Designing an antibody against a Clostridium DUF3599 family protein

The target is a DUF3599 family protein from Clostridium: MKHNDKLVITRTSTVKDPATHIVKPVTETFPSTGFYSCRLGRANGSLVQMSPQGTFIQQLKLYVPDVNANVKAGDIATINGTTRYIVSNPYKPNNHHIEADVTYKEEV

The starting antibody Fv, numbered sequentially along each chain, is: VH: EVQLVESGGGLVQPGGSLRLSCAASGFTFSDYNMNWVRQAPGKGLEWVGFIRDKDQGGTTEYSTSVKGRFTISRDNSKNTLYLQMNSLRAEDTAVYYCARQDYSGYLDFWGQGTLVTVSS VL: DIQMTQSPSSLSASVGDRVTITCRASSSIGFVHWYQQKPGKAPKLLIYDTNNLESGVPSRFSGSGSGTDYTLTISSLQPEDFATYYCQQFGRLLLTFGQGTKLEIK

In silico complex, binder last:
Amino acid sequence: MKHNDKLVITRTSTVKDPATHIVKPVTETFPSTGFYSCRLGRANGSLVQMSPQGTFIQQLKLYVPDVNANVKAGDIATINGTTRYIVSNPYKPNNHHIEADVTYKEEV
Amino acid sequence: EVQLVESGGGLVQPGGSLRLSCAASGFTFSDYNMNWVRQAPGKGLEWVGFIRDKDQGGTTEYSTSVKGRFTISRDNSKNTLYLQMNSLRAEDTAVYYCARQDYSGYLDFWGQGTLVTVSS
Amino acid sequence: DIQMTQSPSSLSASVGDRVTITCRASSSIGFVHWYQQKPGKAPKLLIYDTNNLESGVPSRFSGSGSGTDYTLTISSLQPEDFATYYCQQFGRLLLTFGQGTKLEIK
């Protein structure tokens, strides 16, 4: 199976400025340089759903061959430099690779 | 060193056509999405469109202001990005930049730009 | 279409001032990037992913925000900071710039 997509993980956390005591966001990117190879696919026929409020929701399955890739729930997955998804339910089937659910939302 | 050099700008009449080129060096050109961004004199930046990298099939997207009139293409063997502009209008007068898109989606390297003037 | 609205459109300030420029986006999922452009020059990436400084950018620059509201802050203006600043976001398939904020010396 080809893994031609390019994944960058962005993770936001907070730190407290010791001088001002102001809490501010800090963003980390994984990998620190380049990208992880990946593939997006449909999860067992799951498809796009429109909410009654006109919100476009797309849920896909993310496959990452590198089992050591730094992917956690709540991360933002940027695919091919354009499309961003929220990561959920990352797991490592037989410790071979990473699978995760990814969700895109847009107000339409 | 990443370098992007635009060429092909000039004076053209309304309704005319022009083709811009962007020569790339210092990186693996075929691995990157490439963008065209324009700036009318004294005005802000306007995204024109992009072309996806080789692994994504080199497909294109355009802003609504140019869709149907402009065509972006790339020649990965020559490390060159192109912009074919047809049915030119006065409002297309701008400096045209090519820019490389990082895997996180920001435009990390820009050319110097080439001026297109659409005037009678 | 994604719409990006910057405020203010132009701003006069003195060396040493603290300046804040805002950017409002129509999409709540994403990050913004900030570019600096000096007259006659191509834009230059300043901040990526909302709050990360590009290599070589002075620490007086900072970015923050989430959802639809983002800011660029210059804590103590220097003479070389007078320029036009643009925010940028992309949606599903489209890349959009704010209209720009021109920062001028008072």

Every structure and outcome here is a prediction, and none rests on a binding measurement.

What happens when the starting design, our template, receives VL H33E, N51T, F90Q and R92G? On the target, H33 grazes R84, N51 hydrogen-bonds to T27, F90 lies against T82 and R84, and R92 against F56 and Y104. The candidate is far inferior by the score, with no reliable placement. Lost packing may contribute, but no single mutation can be blamed.

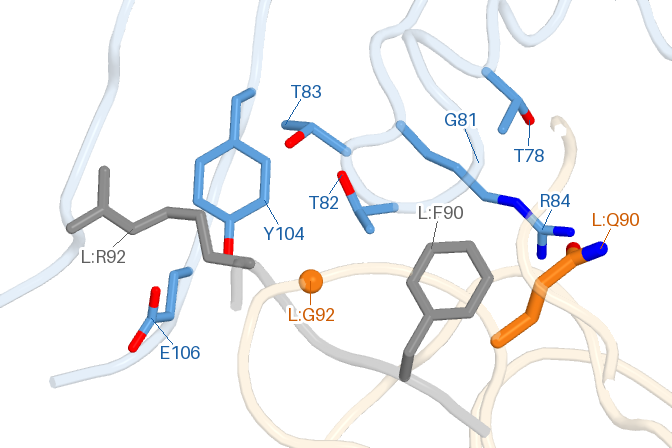
VL R92G and F90Q are overlaid on the template's pose near target T82, R84 and Y104, with old side chains gray, new ones orange and target residues blue. Throughout, dashed lines are the polar contacts of just the one model drawn; the text goes by what most predictions agree on, which may be fewer bonds.

How about VH Y103Q and G105L with VL N52T and R92P? Y103 packs against target K6, G34 and F35, and their neighbor in the interface, target G81, hydrogen-bonds to its backbone. G105 brushes target G81, N52 brushes T27, and R92 meets F56 and Y104. By the score, this is far inferior. The pose is uncertain, perhaps because glutamine offers no ring or proline constrains its loop.

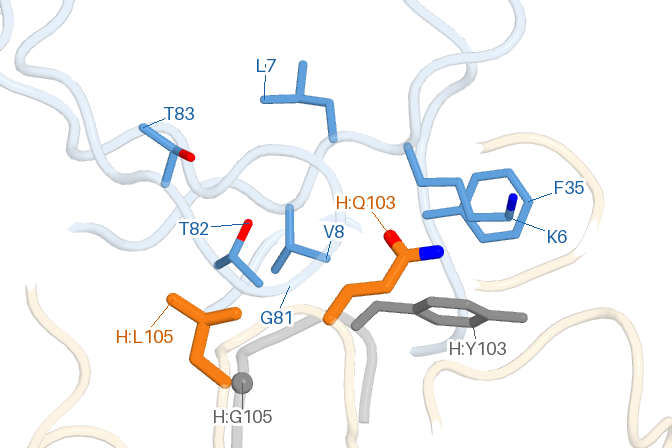
VH Y103Q and G105L are overlaid on the template's pose beside target K6, F35 and G81.

Suppose we combine VH Y103W and G105L with VL F90M? These replace the tyrosine on target K6, G34 and F35, the glycine near G81, and the phenylalanine on T82 and R84. The score makes this candidate far inferior. No dependable complex emerges, so crowding where glycine stood is only a guess.

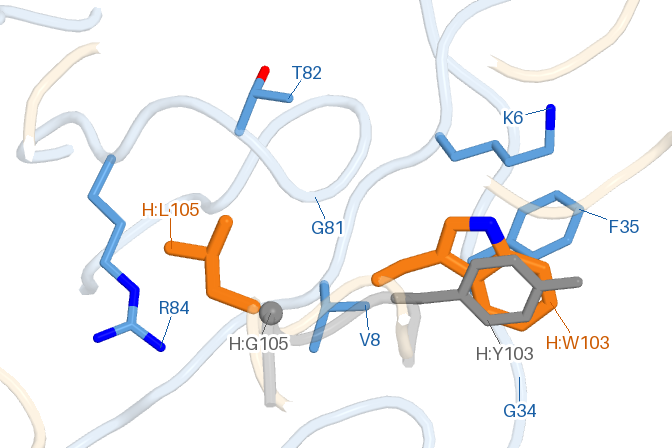
VH Y103W and G105L appear with target K6, G34, F35 and G81.

What does VH Y103A do alone? It cuts the ring lying on target K6, G34 and F35 down to a methyl group. The result is far inferior by the score, and its docking is unresolved. Alanine can still make backbone hydrogen bonds, so the missing ring is the likely cause.

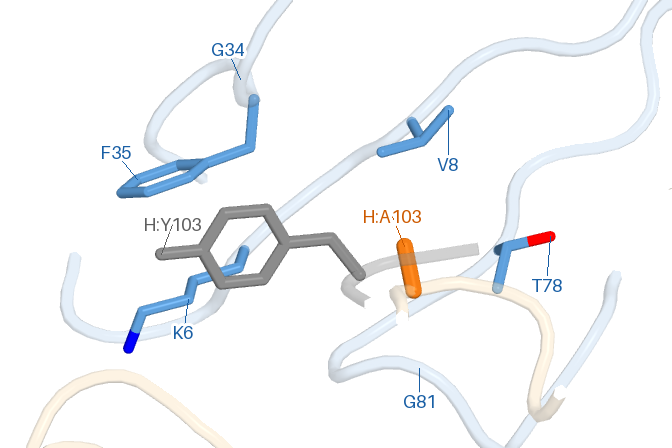
VH Y103A is overlaid on the template's pose near target K6, G34 and F35.

And VH Y103F with VL F31S and R92S? Y103 covers target K6, G34 and F35, F31 covers T10, I76 and R84, and R92 touches F56 and Y104. Again the candidate is far inferior by the score, without a trustworthy pose. The VH mutation removes only a hydroxyl, so suspicion falls more on the small serines.

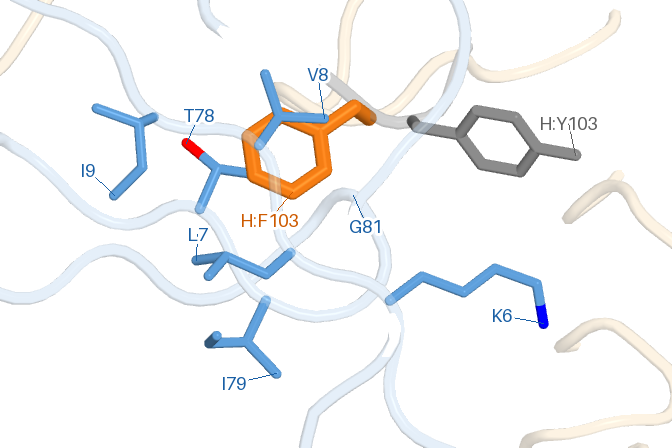
VH Y103F is overlaid on the template's pose near target K6, V8 and G81.

How does VL R92W fare by itself? The arginine rests against the aromatic target residues F56 and Y104. Tryptophan proves far inferior by the score. With no convincing placement, we can only infer that a rigid ring cannot replace arginine's flexible reach or positive charge.

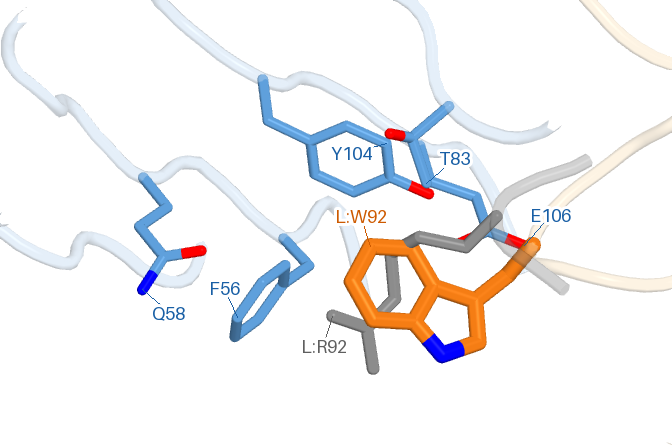
VL R92W is shown with target F56, Y104 and E106.

What about VH Q56Y? The glutamine hydrogen-bonds to the backbone of target N4, and both packs against and hydrogen-bonds to N80. The score rates tyrosine far inferior. The complex is poorly defined, plausibly because this polar spot suits a slender amide more than a bulky ring.

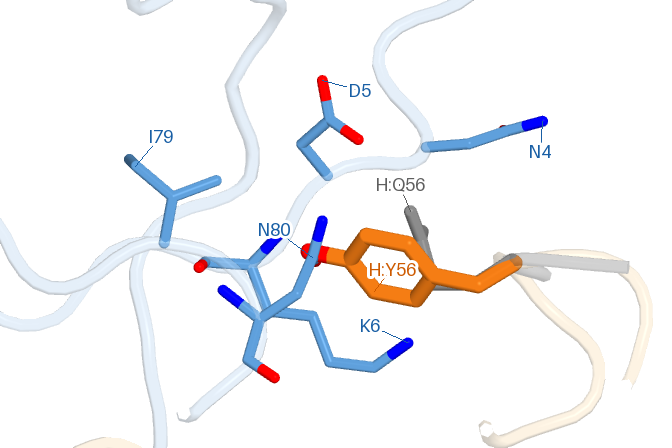
VH Q56Y is overlaid on the template's pose beside target N4 and N80.

Where do VH S104G and VL F31Y and R92E take us? S104 makes a backbone hydrogen bond with target R84, F31 packs on T10, I76 and R84, and R92 on F56 and Y104. This combination is far inferior by the score and finds no settled position. A looser loop, an added hydroxyl or the reversed charge could each be responsible.

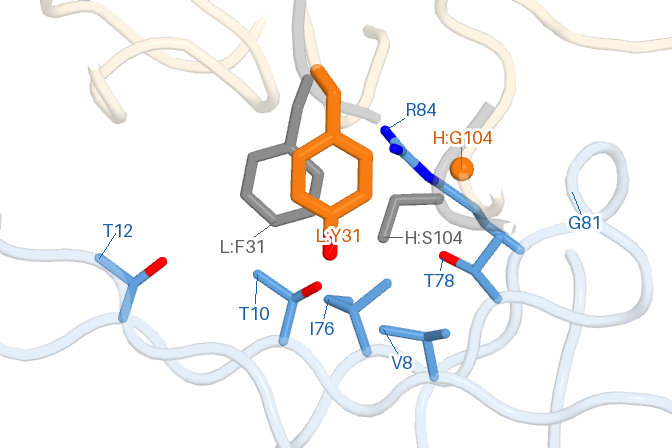
VL F31Y and VH S104G are overlaid on the template's pose near target T10, I76 and R84.

What if we make VH G105Y with VL F31W and F90S? G105 skims target G81, while the phenylalanines flank target R84, F31 also meeting T10 and I76, and F90 meeting T82. By the score the candidate is far inferior. Its pose is unreliable, possibly because the enlarged side chains do not fit.

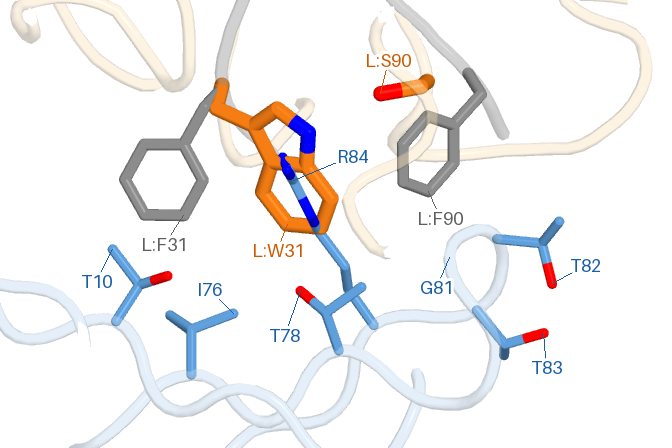
VL F31W and F90S are overlaid on the template's pose around target I76, T82 and R84.

What does VH Y103W do on its own? The tyrosine, remember, lies on target K6, G34 and F35 and shares a backbone hydrogen bond with G81. This candidate is superior by the score and becomes the template. Tryptophan keeps all those contacts, and VL I29 gains packing against target R84 and Y104. The broader ring probably covers the patch more fully. Its earlier poor showing thus points to its companions, VH G105L and VL F90M.

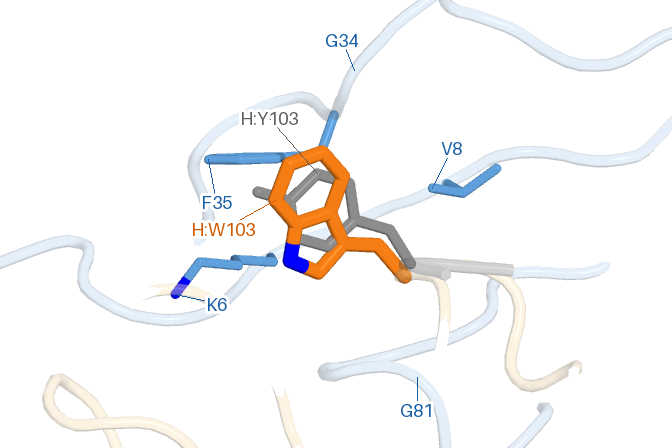
VH Y103W is shown against target K6, G34, F35 and G81.

What follows from VH W103F and S104H with VL F90N? In this template, W103 occupies the same patch, S104 only grazes target V8, T78, G81 and R84, and F90 packs on T82. The score finds the candidate superior, so all three mutations carry forward. F103 keeps tryptophan's contacts and adds target V8. H104 packs on V8 and T29 and makes a backbone hydrogen bond with R84, while N90 lightly touches G81, T82 and R84. Elsewhere, VL I29 loses target R84 and K105, and VL R92 loses a backbone hydrogen bond with Y104. Better coverage of V8 may outweigh these losses, though the credit cannot be divided.

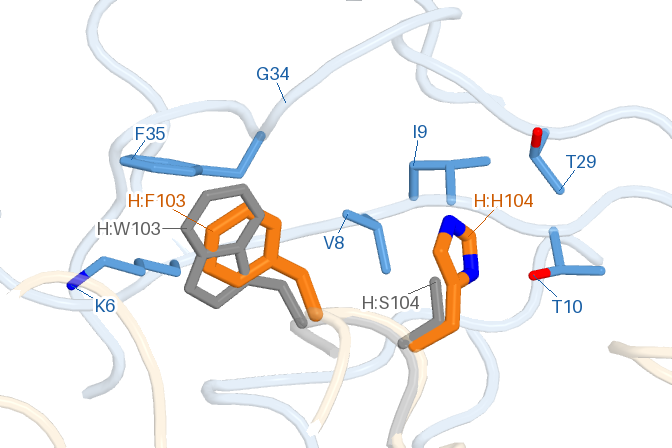
VH W103F and S104H are shown with target K6, V8, T29 and F35.

How do VH D55N and VL G30K, D49T and N52S play out? D55 forms a salt bridge with target K6, and D49 with R84. G30 has no lasting contact, and N52 brushes target T27. The candidate is superior by the score and is our new template. Both salt bridges go: N55 packs on target N4, and T49 just reaches T10 and T27. K30 lies along target R84, and S52 still brushes T27. VH Q56 loses its hydrogen bond to target N4, but VL N90 now hydrogen-bonds to the backbone of G81 and to R84. That network may repay the lost charge pairs, although no mutation is tested alone.

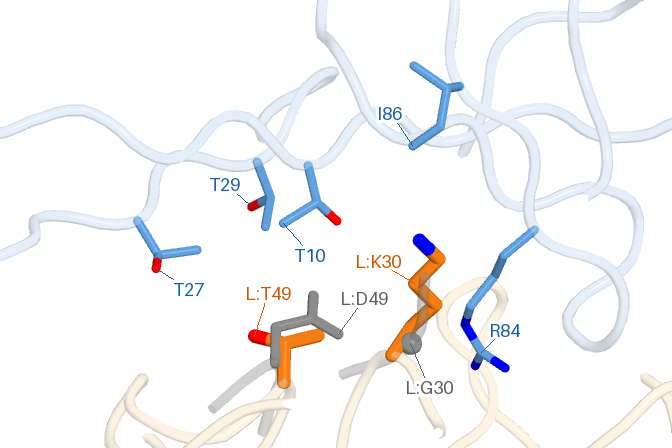
VL D49T and G30K are shown near target T10, T27 and R84.

What comes of VH Q101L with VL F31L and N51G? Q101 hydrogen-bonds to the backbone of target G81, F31 packs on T10, I76 and R84, and N51 hydrogen-bonds to T27. This one is inferior by the score, so the template stays. L101 merely packs on G81, L31 no longer reaches I76, and G51 makes no stable contact. VL K30 gains target I86 and VL R92 gains E106, but VH D31 loses K6 and VH F103 loses V8. The forfeited hydrogen bonds and thinner packing probably explain the decline.

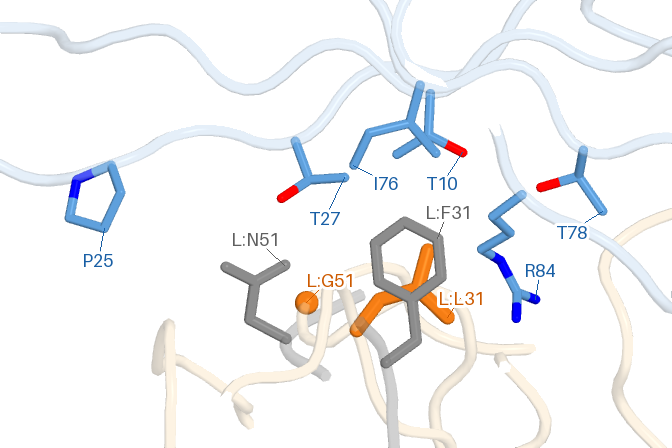
VL F31L and N51G are shown with target T10, T27, I76 and R84.

And VL F31H alone? It swaps the ring spanning target T10, I76 and R84 for a smaller, polar one. The score puts it far inferior, and the prediction cannot place it with confidence. This partly hydrophobic patch seems to prefer phenylalanine, which fits the poor results of candidates carrying serine, tyrosine, tryptophan or leucine here.

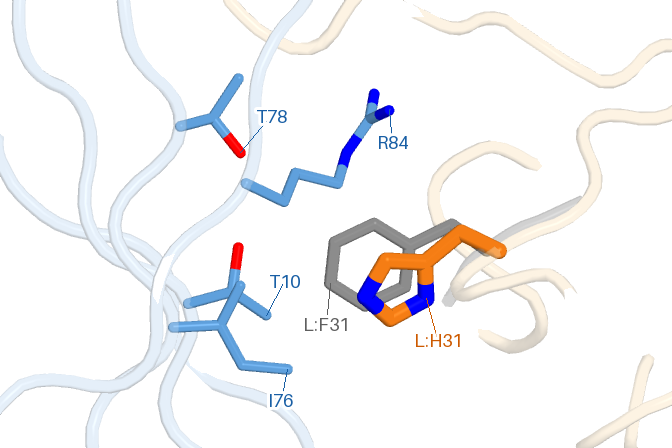
VL F31H is overlaid on the template's pose by target T10, I76 and R84.

What about VH N33F with VL K30S and R92Y? N33 hydrogen-bonds to the backbone of target N80, K30 packs on R84, and R92 on Y104. The outcome is far inferior by the score. No clear pose remains to explain it, though phenylalanine cannot supply asparagine's side-chain hydrogen bond.

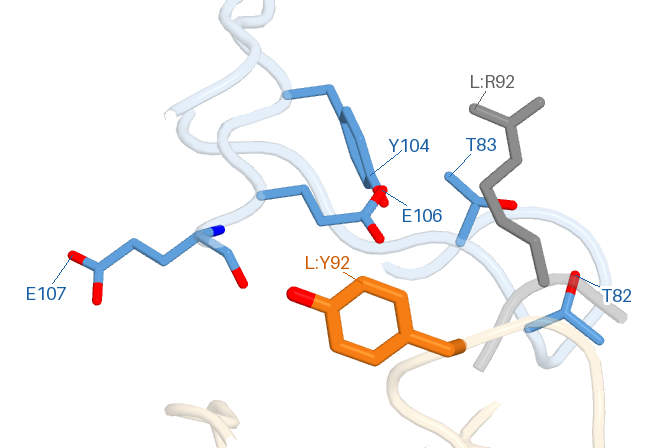
VL R92Y is overlaid on the template's pose near target Y104 and E106.

What happens with VH D31N, N55G and Q56N plus VL R92D? The old residues pack on target K6, N4, N80 and Y104, respectively. By the score, this candidate is far inferior, its placement doubtful. Shorter side chains may fall short of the target, and aspartate brings negative charge near target E106, but these causes cannot be separated.

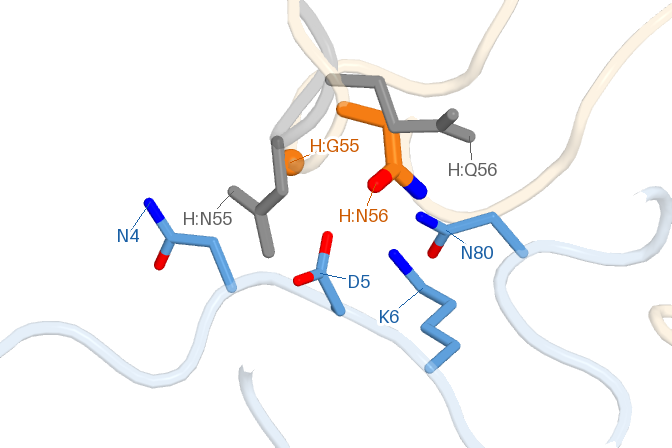
VH Q56N and N55G are overlaid on the template's pose beside target N4, K6 and N80.

The best design overall carries VH D55N, Y103F and S104H with VL G30K, D49T, N52S and F90N. It is far superior to the start by the score, and its interface is predicted with confidence.

Its sequence is: VH: EVQLVESGGGLVQPGGSLRLSCAASGFTFSDYNMNWVRQAPGKGLEWVGFIRDKNQGGTTEYSTSVKGRFTISRDNSKNTLYLQMNSLRAEDTAVYYCARQDFHGYLDFWGQGTLVTVSS VL: DIQMTQSPSSLSASVGDRVTITCRASSSIKFVHWYQQKPGKAPKLLIYTTNSLESGVPSRFSGSGSGTDYTLTISSLQPEDFATYYCQQNGRLLLTFGQGTKLEIK

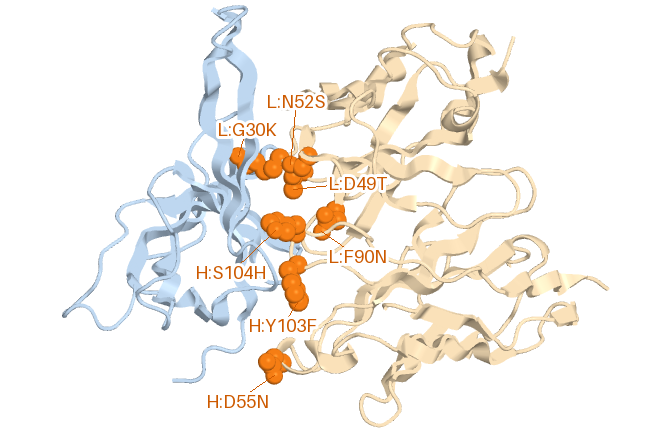
The whole final complex is shown with the target pale blue, the binder pale orange and side chains that differ from the start as orange spheres.

So what does this target want? The predictions favor an aromatic ring at VH 103 over target K6, V8, G34 and F35, with histidine at VH 104 covering V8 and T29. They favor phenylalanine at VL 31 on target T10, I76 and R84, and arginine at VL 92 against Y104. Amides supply hydrogen bonds: VH N33 to target N80, VH Q101 to G81, VL N51 to T27, and VL N90 to G81 and R84. VH Q56 packs on target N80. VH D53 keeps its salt bridge with target K6 and VH F50 its packing on T82, though neither is varied.

The predictions argue against alanine at VH 103, tyrosine at VH 56, histidine at VL 31 and tryptophan at VL 92. Every candidate replacing VL R92 or enlarging VH G105 fares poorly, though mostly alongside other mutations. Not every salt bridge appears necessary, and a mutation that fares badly in company can still help alone.